Antibody Fv design against the Lactobacillus prophage DNA packaging protein NU1

Target sequence: MNIVLSEEMQQELTDSLLHVVEDYLDSLQFESKEKQPFLGRKKAAEWFGVAPTTLDAWVKAGAPVAIVNGSRLYGKEPITQWLADHQITNDVSGK

Starting Fv: VH: EVKLLESGGGLVKPGGSLKLSCTASGISLRGNLMSWVRQIPEKRLEWVASIVNDDQTFYPDSVAGRFTISRDNVRNILYLQMSSLRSEDTALYYCARYFDFDYWGQGTLVTVSS VL: DIVMTQAAFSNPVTLGTSASISCRSTKSIEDDDYDNGLYWYLQKPGQSPQLLIYQLSNLASGVPNRFSSSGSGTDFTLRISRVEAEDVGVYYCAQEYKGRWTFGGGTKLEIK

Backbone model:
């Protein structure tokens, strides 16, 4: 919560931070998707290896989705857990 | 089987208030996302409220500040509190499930007239 | 705000033939990371609306595959192959963007 002391100082700090962040992100671009815990619809479908229409069908069947400011965000871990909970196991032990 | 049943409609004067109810069976409103959609008789449909996870709510500008969506998870009832009603609020009010409006009730008629 | 426009009536069709219903938005509807969906509903006489198509091309549960939807940008079409008498009613398109919904004015399917 540091309020800008002057317009010039704020702009210089912002510009410097942006360059550092951009350089760092460029060096890590290969890992960016793996670090995001929540994705939009298109990227989530890509992450799970399905068409976006398949992801839509999962949500219709009860897969979790977060609603933030109206946007739908898809959590990697919550959807993975939902998929695990929907496994059909052939119970041959009680047969 | 999912069933949604609206009630609480009626005749009300401009500036008045009315509270609609939607009783749900076959689904639990706890954790479900719900909406209200209205239909001006024999005309267009208009979305008027949604309630989503953590009780976040959304409204179009036409009703913002006048309508409040809420729910009672124990009784499994969705509500729409309407205030400062206008003649243009006259419509058949449906409750519907938020995701894609795949379940609808039969509607309850609200008439705002002097 | 997005406005969804539909003609009030379809071209009349003979039972067993194809029908098409058009829908146009004032703003391009594109599939992006924050979801922007197109939907089709049928309201049969005296009934509540029922979902036909969600997220542009998915058939809702119980909807026969003679219904299909296509389109991109601002222009969308619901196609009904082999129209049956039970298909009579008013067809609405709708768009959802970030939790906000806008419906078209509805197109009444007419049979010769």
């Amino acid at each position: 919560m540091n309020i800008v002391l002057s317009e010039e100082m704020q702009q210089e700090l912002t510009d410097s931070l942006l360059h550092v962040v951009e350089d760092y992100l460029d060096s890590l671009q290969f890992e960016s998707k793996e670090k995001q815990p929540f994705l939009g619809r298109k990227k989530a479908a890509e992450w799970f290896g399905v068409a976006p229409t398949t992801l839509d069908a999962w949500v219709k069947a009860g897969a979790p989705v977060a609603i933030v400011n109206g946007s739908r965000l898809y959590g990697k871990e919550p959807i993975t857990q939902w998929l695990a909970d929907h496994q059909i196991t052939n119970d041959v032990s009680g047969k | 089987e999912v069933k949604l049943l609206e009630s609480g409609g009626g005749l009300v004067k401009p500036g008045g208030s009315l509270k609609l109810s939607c009783t749900a069976s076959g689904i639990s409103l706890r954790g479900n996302l719900m909406s209200w959609v209205r239909q001006i008789p024999e005309k267009r449909l208009e979305w008027v409220a949604s309630i989503v996870n953590d009780d976040q709510t959304f409204y179009p500008d036409s009703v913002a500040g006048r309508f409040t969506i809420s729910r009672d998870n124990v009784r499994n009832i969705l509500y729409l509190q309407m205030s400062s009603l206008r003649s243009e609020d006259t419509a058949l009010y449906y409750c519907a499930r938020y995701f894609d409006f795949d379940y609808w009730g039969q509607g309850t008629l609200v008439t705002v007239s002097s | 705000d997005i406005v969804m426009t539909q003609a009030a009536f379809s071209n009349p069709v003979t039972l067993g033939t194809s029908a098409s219903i058009s829908c146009r938005s004032t703003k391009s509807i594109e599939d992006d990371d924050y979801d922007n969906g197109l939907y089709w509903y049928l309201q049969k006489p005296g009934q509540s609306p029922q979902l036909l198509i969600y997220q542009l091309s998915n058939l809702a549960s119980g909807v026969p595959n003679r219904f299909s939807s296509s389109g991109s940008g601002t222009d969308f079409t619901l196609r009904i192959s082999r129209v049956e008498a039970e298909d009579v009613g008013v067809y609405y398109c709708a768009q959802e963007y970030k939790g906000r919904w806008t419906f078209g004015g509805g197109t009444k399917l007419e049979i010769k």

Binder residues are marked HC (heavy chain) or LC (light chain), and unmarked residues are the target's. Numbering is sequential along each chain. All structures and binding effects were computed, and none were measured.

The site combined a charged helical surface (Arg41, Lys43, Thr53, Asp56, Lys60) with a stretch of strand and loop from Val65 to Arg72. In the starting model, HC Asp100 and HC Asp102 formed salt bridges with Lys60, as did LC Asp35 and LC Glu96 with Arg72. CDR-H2 lay against Ile67. Each trial was built on and compared with the best design so far, called the parent sequence.

Trial 1. Tryptophan in place of HC Phe99, in CDR-H3, left the ranking about the same. The phenylalanine had packed against Val65 and Arg72. The larger ring's contacts were unclear because the variant could not be placed reliably, and the starting sequence was kept.

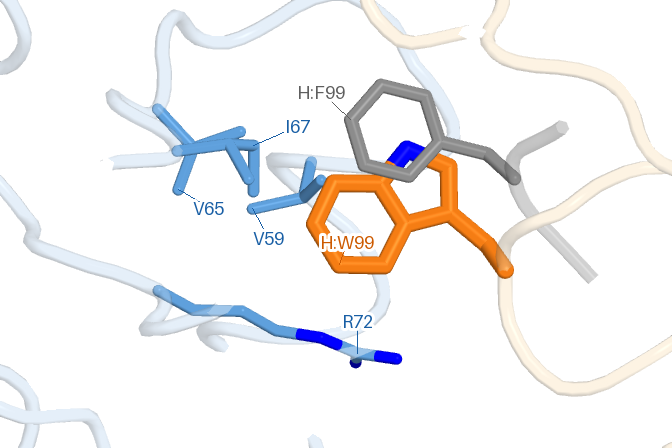
Tryptophan (orange) in place of HC Phe99 (gray), with target Val65, Ile67 and Arg72 (blue). Each close-up shows one of several predicted models, with close polar atoms joined by dashes; the text goes by what most predictions agree on, which may be fewer bonds.

Trial 2. Isoleucine in place of HC Phe58, tyrosine in place of LC Asp35 and alanine in place of LC Tyr54 together ranked lower. The old rings had covered Ile67, Asn69 and Gly70 (HC Phe58) and Asp56 and Lys60 (LC Tyr54), while the aspartate had paired with Arg72. Lost packing or lost charge could have been responsible, but the binding geometry was uncertain.

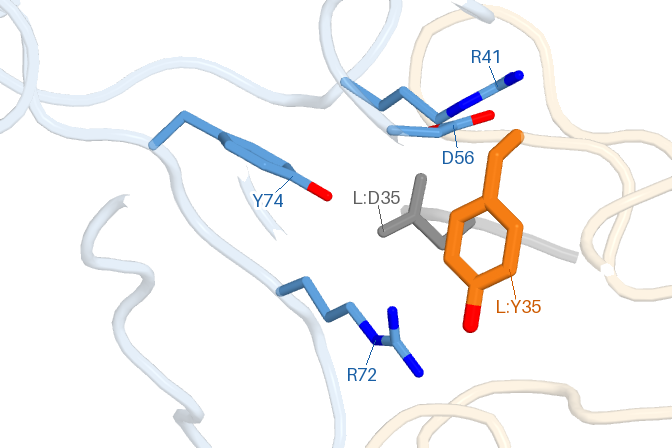
Tyrosine in place of LC Asp35, overlaid on the parent pose near Arg41 and Arg72.

Trial 3. Leucine in place of HC Asp102, in CDR-H3, was computed to be unfavorable. The aspartate had both touched Lys60 and formed a salt bridge with it. Leucine is similar in size but cannot balance a lysine's charge, which was the likely cost, although no dependable model emerged.

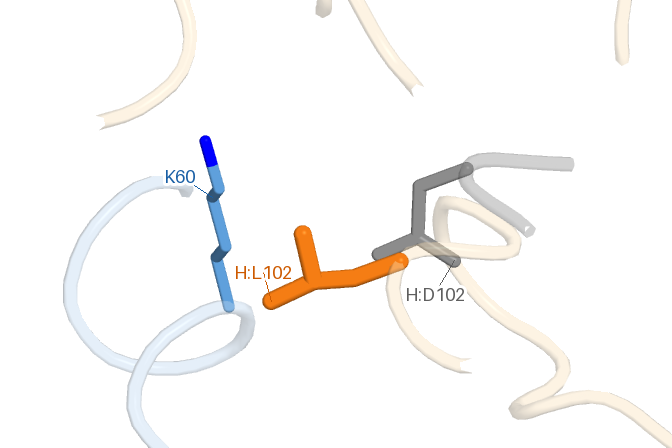
Leucine in place of HC Asp102, beside Lys60.

Trial 4. Glutamine in place of HC Asn32, tryptophan in place of HC Phe99, phenylalanine in place of LC Asp33 and aspartate in place of LC Tyr34 gave a better predicted binder, which became the parent sequence. The longer glutamine reached the Lys60 backbone with a hydrogen bond, where asparagine had made no steady contact. The tryptophan rested on Arg72.

In CDR-L1, the acid and the ring effectively traded places. LC Phe33 gave up polar bonds to Arg41 and Lys43 and packed on Gly40 and Leu73. LC Asp34 hydrogen-bonded through its backbone to Lys42, whereas the tyrosine had touched Ser71, and LC Asp35 gained a salt bridge with Lys42. This plausibly matched the ring to a nonpolar patch and the acids to a basic one, though no single change could be credited.

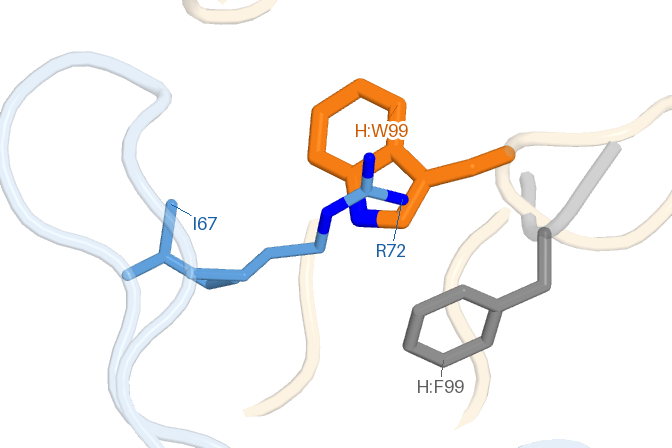
Tryptophan in place of HC Phe99 near Ile67 and Arg72, with the earlier binder overlaid on the new pose.

Trial 5. With histidine in place of HC Tyr98, phenylalanine in place of HC Trp99, aspartate in place of LC Phe33 and glycine in place of LC Lys98, the modelled interaction got much weaker. HC Tyr98 had packed on Val59 and Lys60, and HC Trp99 on Arg72, while LC Lys98 had only grazed the Gly70 loop. The pose was unresolved, but returning a charge to the Gly40 and Leu73 patch was one possible cause.

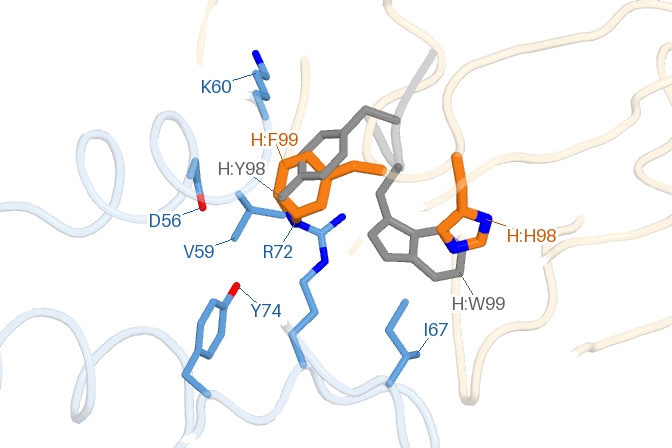
Histidine in place of HC Tyr98 and phenylalanine in place of HC Trp99, near Val59, Lys60 and Arg72.

Trial 6. Glycine in place of HC Arg97, tyrosine in place of LC Gly99 and isoleucine in place of LC Arg100 ranked far lower. The first two positions had only brushed Lys60 and Gly70, respectively, and the third had no steady partner. Such sparse contacts did not explain the drop. Altered CDR-H3 or CDR-L3 shape might have, but no trustworthy structure was available to check.

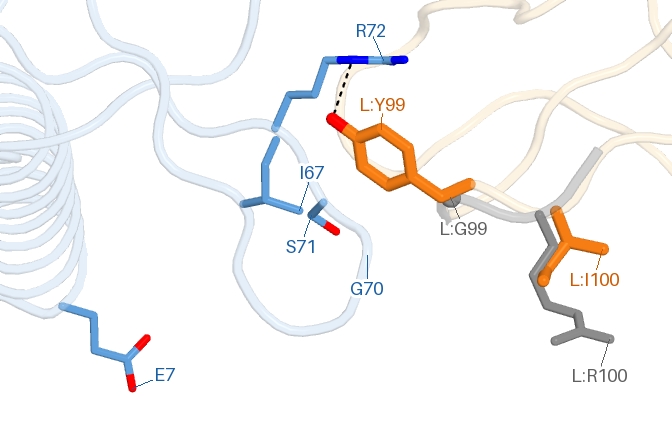
Tyrosine in place of LC Gly99 and isoleucine in place of LC Arg100, near Gly70, Ser71 and Arg72.

Trial 7. Asparagine in place of HC Tyr98, phenylalanine in place of HC Trp99 and tyrosine in place of LC Lys98 were predicted to destabilize the complex greatly. Both CDR-H3 side chains facing Val59, Lys60 and Arg72 shrank, while a ring was added beside the Gly70 loop. The variant's placement was doubtful, and the effects could not be separated.

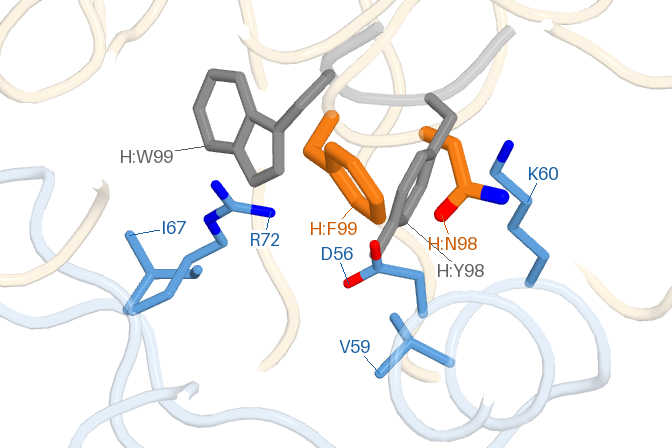
Asparagine in place of HC Tyr98 and phenylalanine in place of HC Trp99, near Val59, Lys60 and Arg72.

Trial 8. Asparagine in place of HC Phe58, tyrosine in place of LC Asp35 and valine in place of LC Tyr39 made a poorer predicted binder. The changes removed a ring from Ile67 and Gly70, an acid bridging Arg41 and Lys42, and a light touch on Arg72. No clear pose resulted. As in trial 2, HC Phe58 and LC Asp35 were lost together, so either might have mattered.

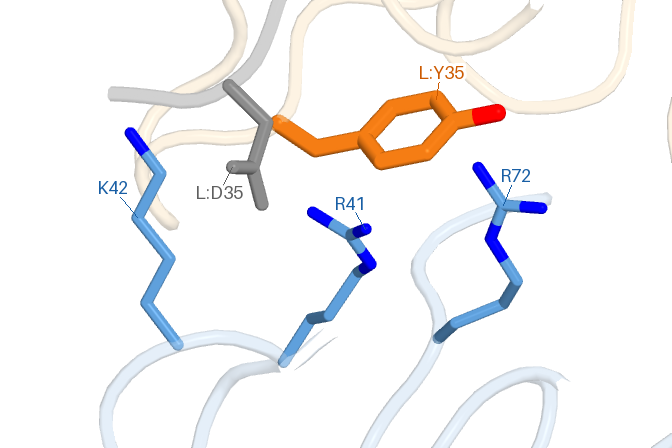
Tyrosine in place of LC Asp35, overlaid on the parent pose near Arg41, Lys42 and Arg72.

Trial 9. Isoleucine in place of LC Tyr54, a framework position beside CDR-L2, ranked far higher and was carried forward. The tyrosine had pressed on Asp56, whereas isoleucine only skimmed Arg41, Thr53 and Asp56. LC Asp34 gained a salt bridge with Lys43, but LC Asp35 lost its bridge with Arg41, and like charges drew close (HC Arg97 to Lys60, HC Asp100 to Asp56). These contacts did not account for so large a gain. Perhaps the compact side chain let the helix settle more comfortably.

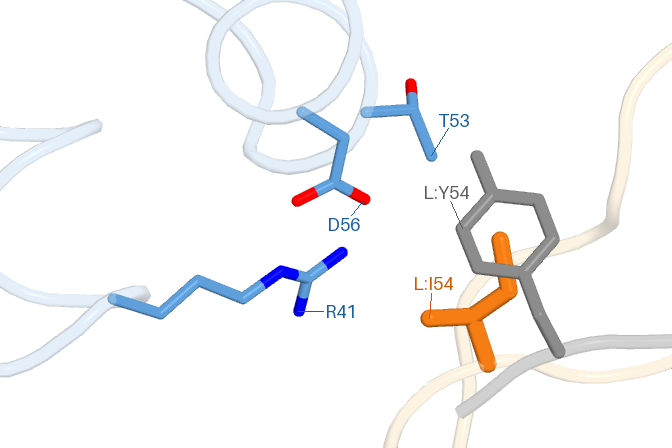
Isoleucine in place of LC Tyr54, near Arg41, Thr53 and Asp56.

Trial 10. Threonine in place of LC Gly99, in CDR-L3, weakened the modelled interaction. The glycine's backbone hydrogen bond to Gly70 gave way to simple packing. HC Phe58 also left Gly70 and LC Asp34 lost Lys43, although HC Trp99 gained contact with Asp56 and Lys60. The close approach of the two backbones seemed to leave little room for a side chain.

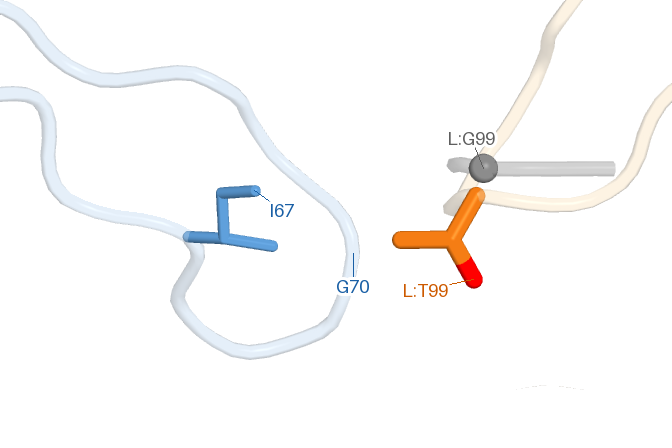
Threonine in place of LC Gly99, near Ile67 and Gly70.

Trial 11. Methionine in place of LC Phe33 made no appreciable difference to the ranking, and the parent sequence stayed. Methionine kept the packing on Gly40 and Leu73 and also reached Leu39. This suggested that the patch suited nonpolar bulk, whether or not it was aromatic.

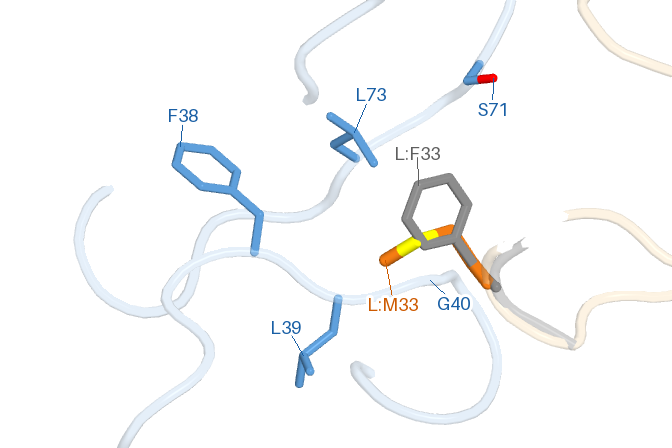
Methionine in place of LC Phe33, near Leu39, Gly40 and Leu73.

Trial 12. Lysine in place of HC Arg97, phenylalanine in place of HC Tyr98 and serine in place of LC Phe33 were computed to be highly unfavorable. The conservative HC changes kept a positive charge near Lys60 and a ring at the position facing Val59. Serine, small and polar, could hardly cover Gly40 and Leu73. That made it a suspect, though the model was too uncertain to assign blame.

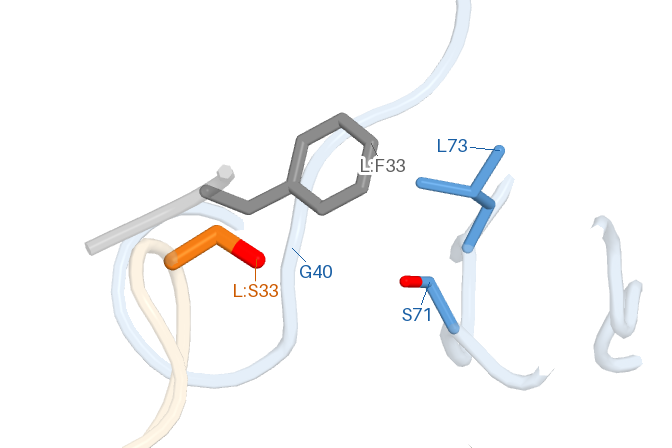
Serine in place of LC Phe33, near Gly40, Ser71 and Leu73.

Trial 13. Tyrosine in place of HC Asp100, glutamine in place of LC Tyr39 and valine in place of LC Asn58 produced a much poorer predicted binder. The aspartate had bridged to Lys60 despite lying near Asp56, and LC Tyr39 had skirted Arg72. The asparagine had hydrogen-bonded to Arg41 and rested on Pro52 and Thr53. No pose was well defined, but the new side chains could form neither that salt bridge nor that hydrogen bond, probably outweighing any relief from repulsion.

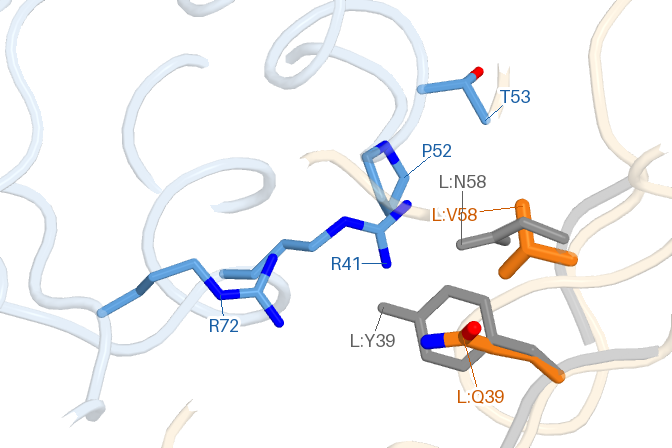
Valine in place of LC Asn58 and glutamine in place of LC Tyr39, overlaid on the parent pose near Arg41, Thr53 and Arg72.

Trial 14. Glutamate in place of HC Trp99 ranked lower. Tryptophan had packed on Ile67 and Arg72. Glutamate touched Val59 and Arg72 and made a backbone hydrogen bond to the latter, but brought its charge close to Asp56. LC Glu96 also lost its salt bridge with Arg72. An extra acid appeared to upset the existing charge pairing, even with an arginine nearby.

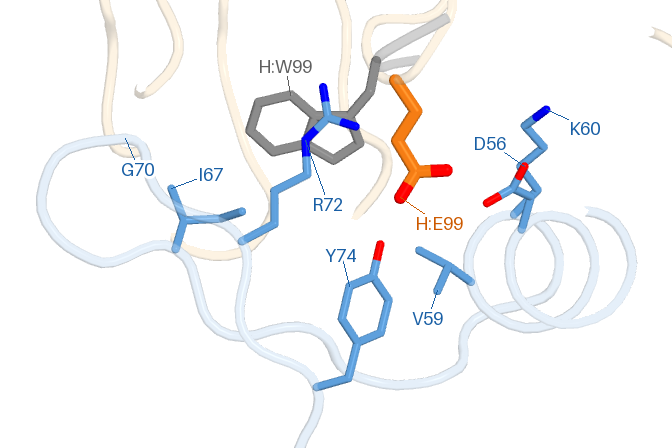
Glutamate in place of HC Trp99, near Asp56, Val59, Ile67 and Arg72.

Trial 15. Phenylalanine in place of HC Leu33, glycine in place of HC Tyr98 and proline in place of HC Trp99 were predicted to stabilize the complex, giving a new parent sequence. Leucine had lacked a steady partner, but the CDR-H1 phenylalanine packed on Val65, Ile67 and Arg72. Proline kept contact with Arg72, while glycine gave up most of the tyrosine's contact with Val59 and Lys60. In CDR-H2, HC Asn53 gained a hydrogen bond to the Val65 backbone and HC Phe58 regained Ile67. A slimmer CDR-H3 may have made room for the new ring, though the changes were only assessed together.

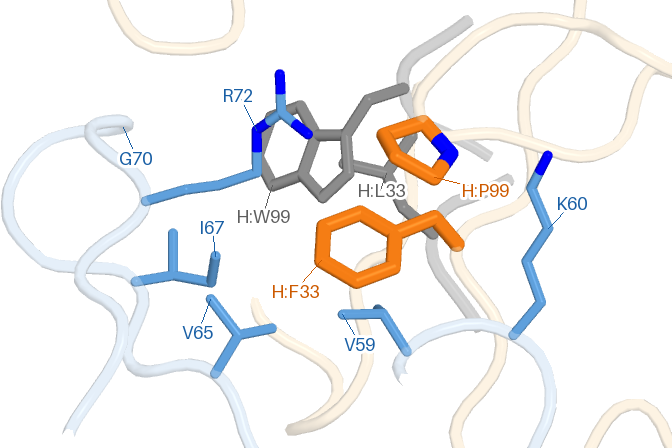
Phenylalanine in place of HC Leu33 and proline in place of HC Trp99, near Val65, Ile67 and Arg72.

Trial 16. Leucine in place of HC Phe33, serine in place of HC Gly98, tyrosine in place of HC Asp102 and valine in place of LC Ile54 made the modelled interaction far weaker. The glycine and isoleucine had touched the target only lightly. Losing the ring on Val65, Ile67 and Arg72, or the acid paired with Lys60, was the more evident explanation, but the arrangement of the complex remained in doubt.

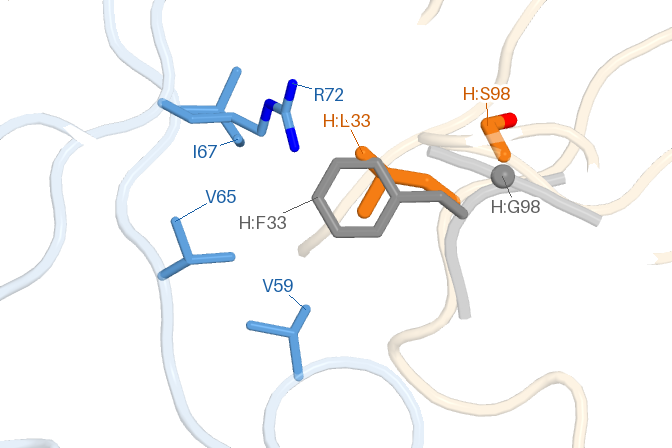
Leucine in place of HC Phe33 and serine in place of HC Gly98, overlaid on the parent pose near Val65, Ile67 and Arg72.

Trial 17. Aspartate in place of LC Phe33, tyrosine in place of LC Ile54 and alanine in place of LC Gly99 ranked much lower. The variant could not be positioned with confidence. It removed the nonpolar cover from Gly40 and Leu73, reversed the favorable change of trial 9, and added a methyl group where the backbone had bonded to Gly70. Each might have contributed.

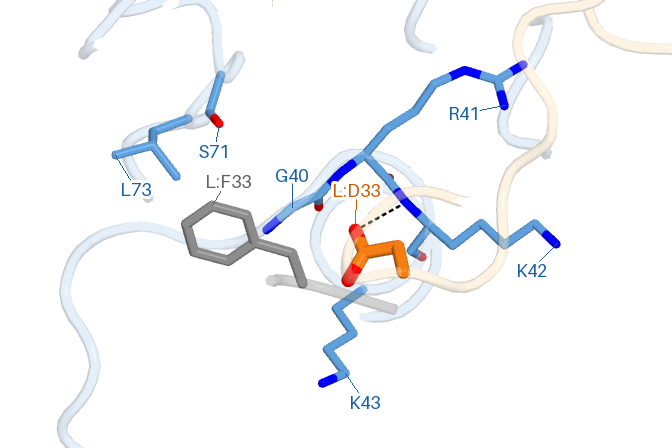
Aspartate in place of LC Phe33, near Gly40, Arg41, Lys43 and Leu73.

The best design was that of trial 15, which also carried the changes of trials 4 and 9. It ranked far higher than the start, and its interface was modelled with confidence.

Final Fv: VH: EVKLLESGGGLVKPGGSLKLSCTASGISLRGQFMSWVRQIPEKRLEWVASIVNDDQTFYPDSVAGRFTISRDNVRNILYLQMSSLRSEDTALYYCARGPDFDYWGQGTLVTVSS VL: DIVMTQAAFSNPVTLGTSASISCRSTKSIEDDFDDNGLYWYLQKPGQSPQLLIIQLSNLASGVPNRFSSSGSGTDFTLRISRVEAEDVGVYYCAQEYKGRWTFGGGTKLEIK

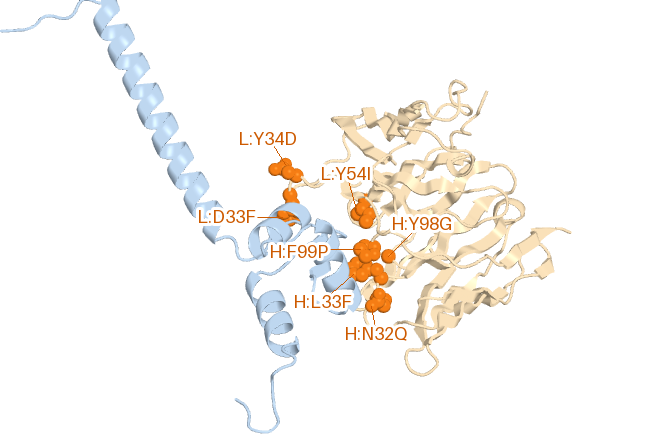
The final complex, with the target pale blue, the binder pale orange and side chains that differ from the start as orange spheres.

Against this target, the predictions favored nonpolar cover on two patches: HC Phe33, HC Val52 and HC Phe58 around Val65 and Ile67, and phenylalanine or methionine at LC 33 on Gly40 and Leu73. They favored acids at HC 100 and HC 102 for Lys60 and at LC 96 for Arg72. Hydrogen bonds came from HC Gln32, HC Asn53 and HC Gln56 to the target backbone, and from LC Asp34, LC Asp35, LC Gln55 and LC Asn58 around Arg41 and Lys42.

Elsewhere, compact residues were preferred: isoleucine over tyrosine at LC 54, glycine at LC 99, and glycine and proline at HC 98 and HC 99 when accompanied by HC Phe33. Single changes argued against an acid at HC 99, removing the charge at HC 102, and adding bulk at LC 99. Combined changes also cautioned, less firmly, against small polar residues at LC 33 and against losing HC Phe58 and LC Asp35 together.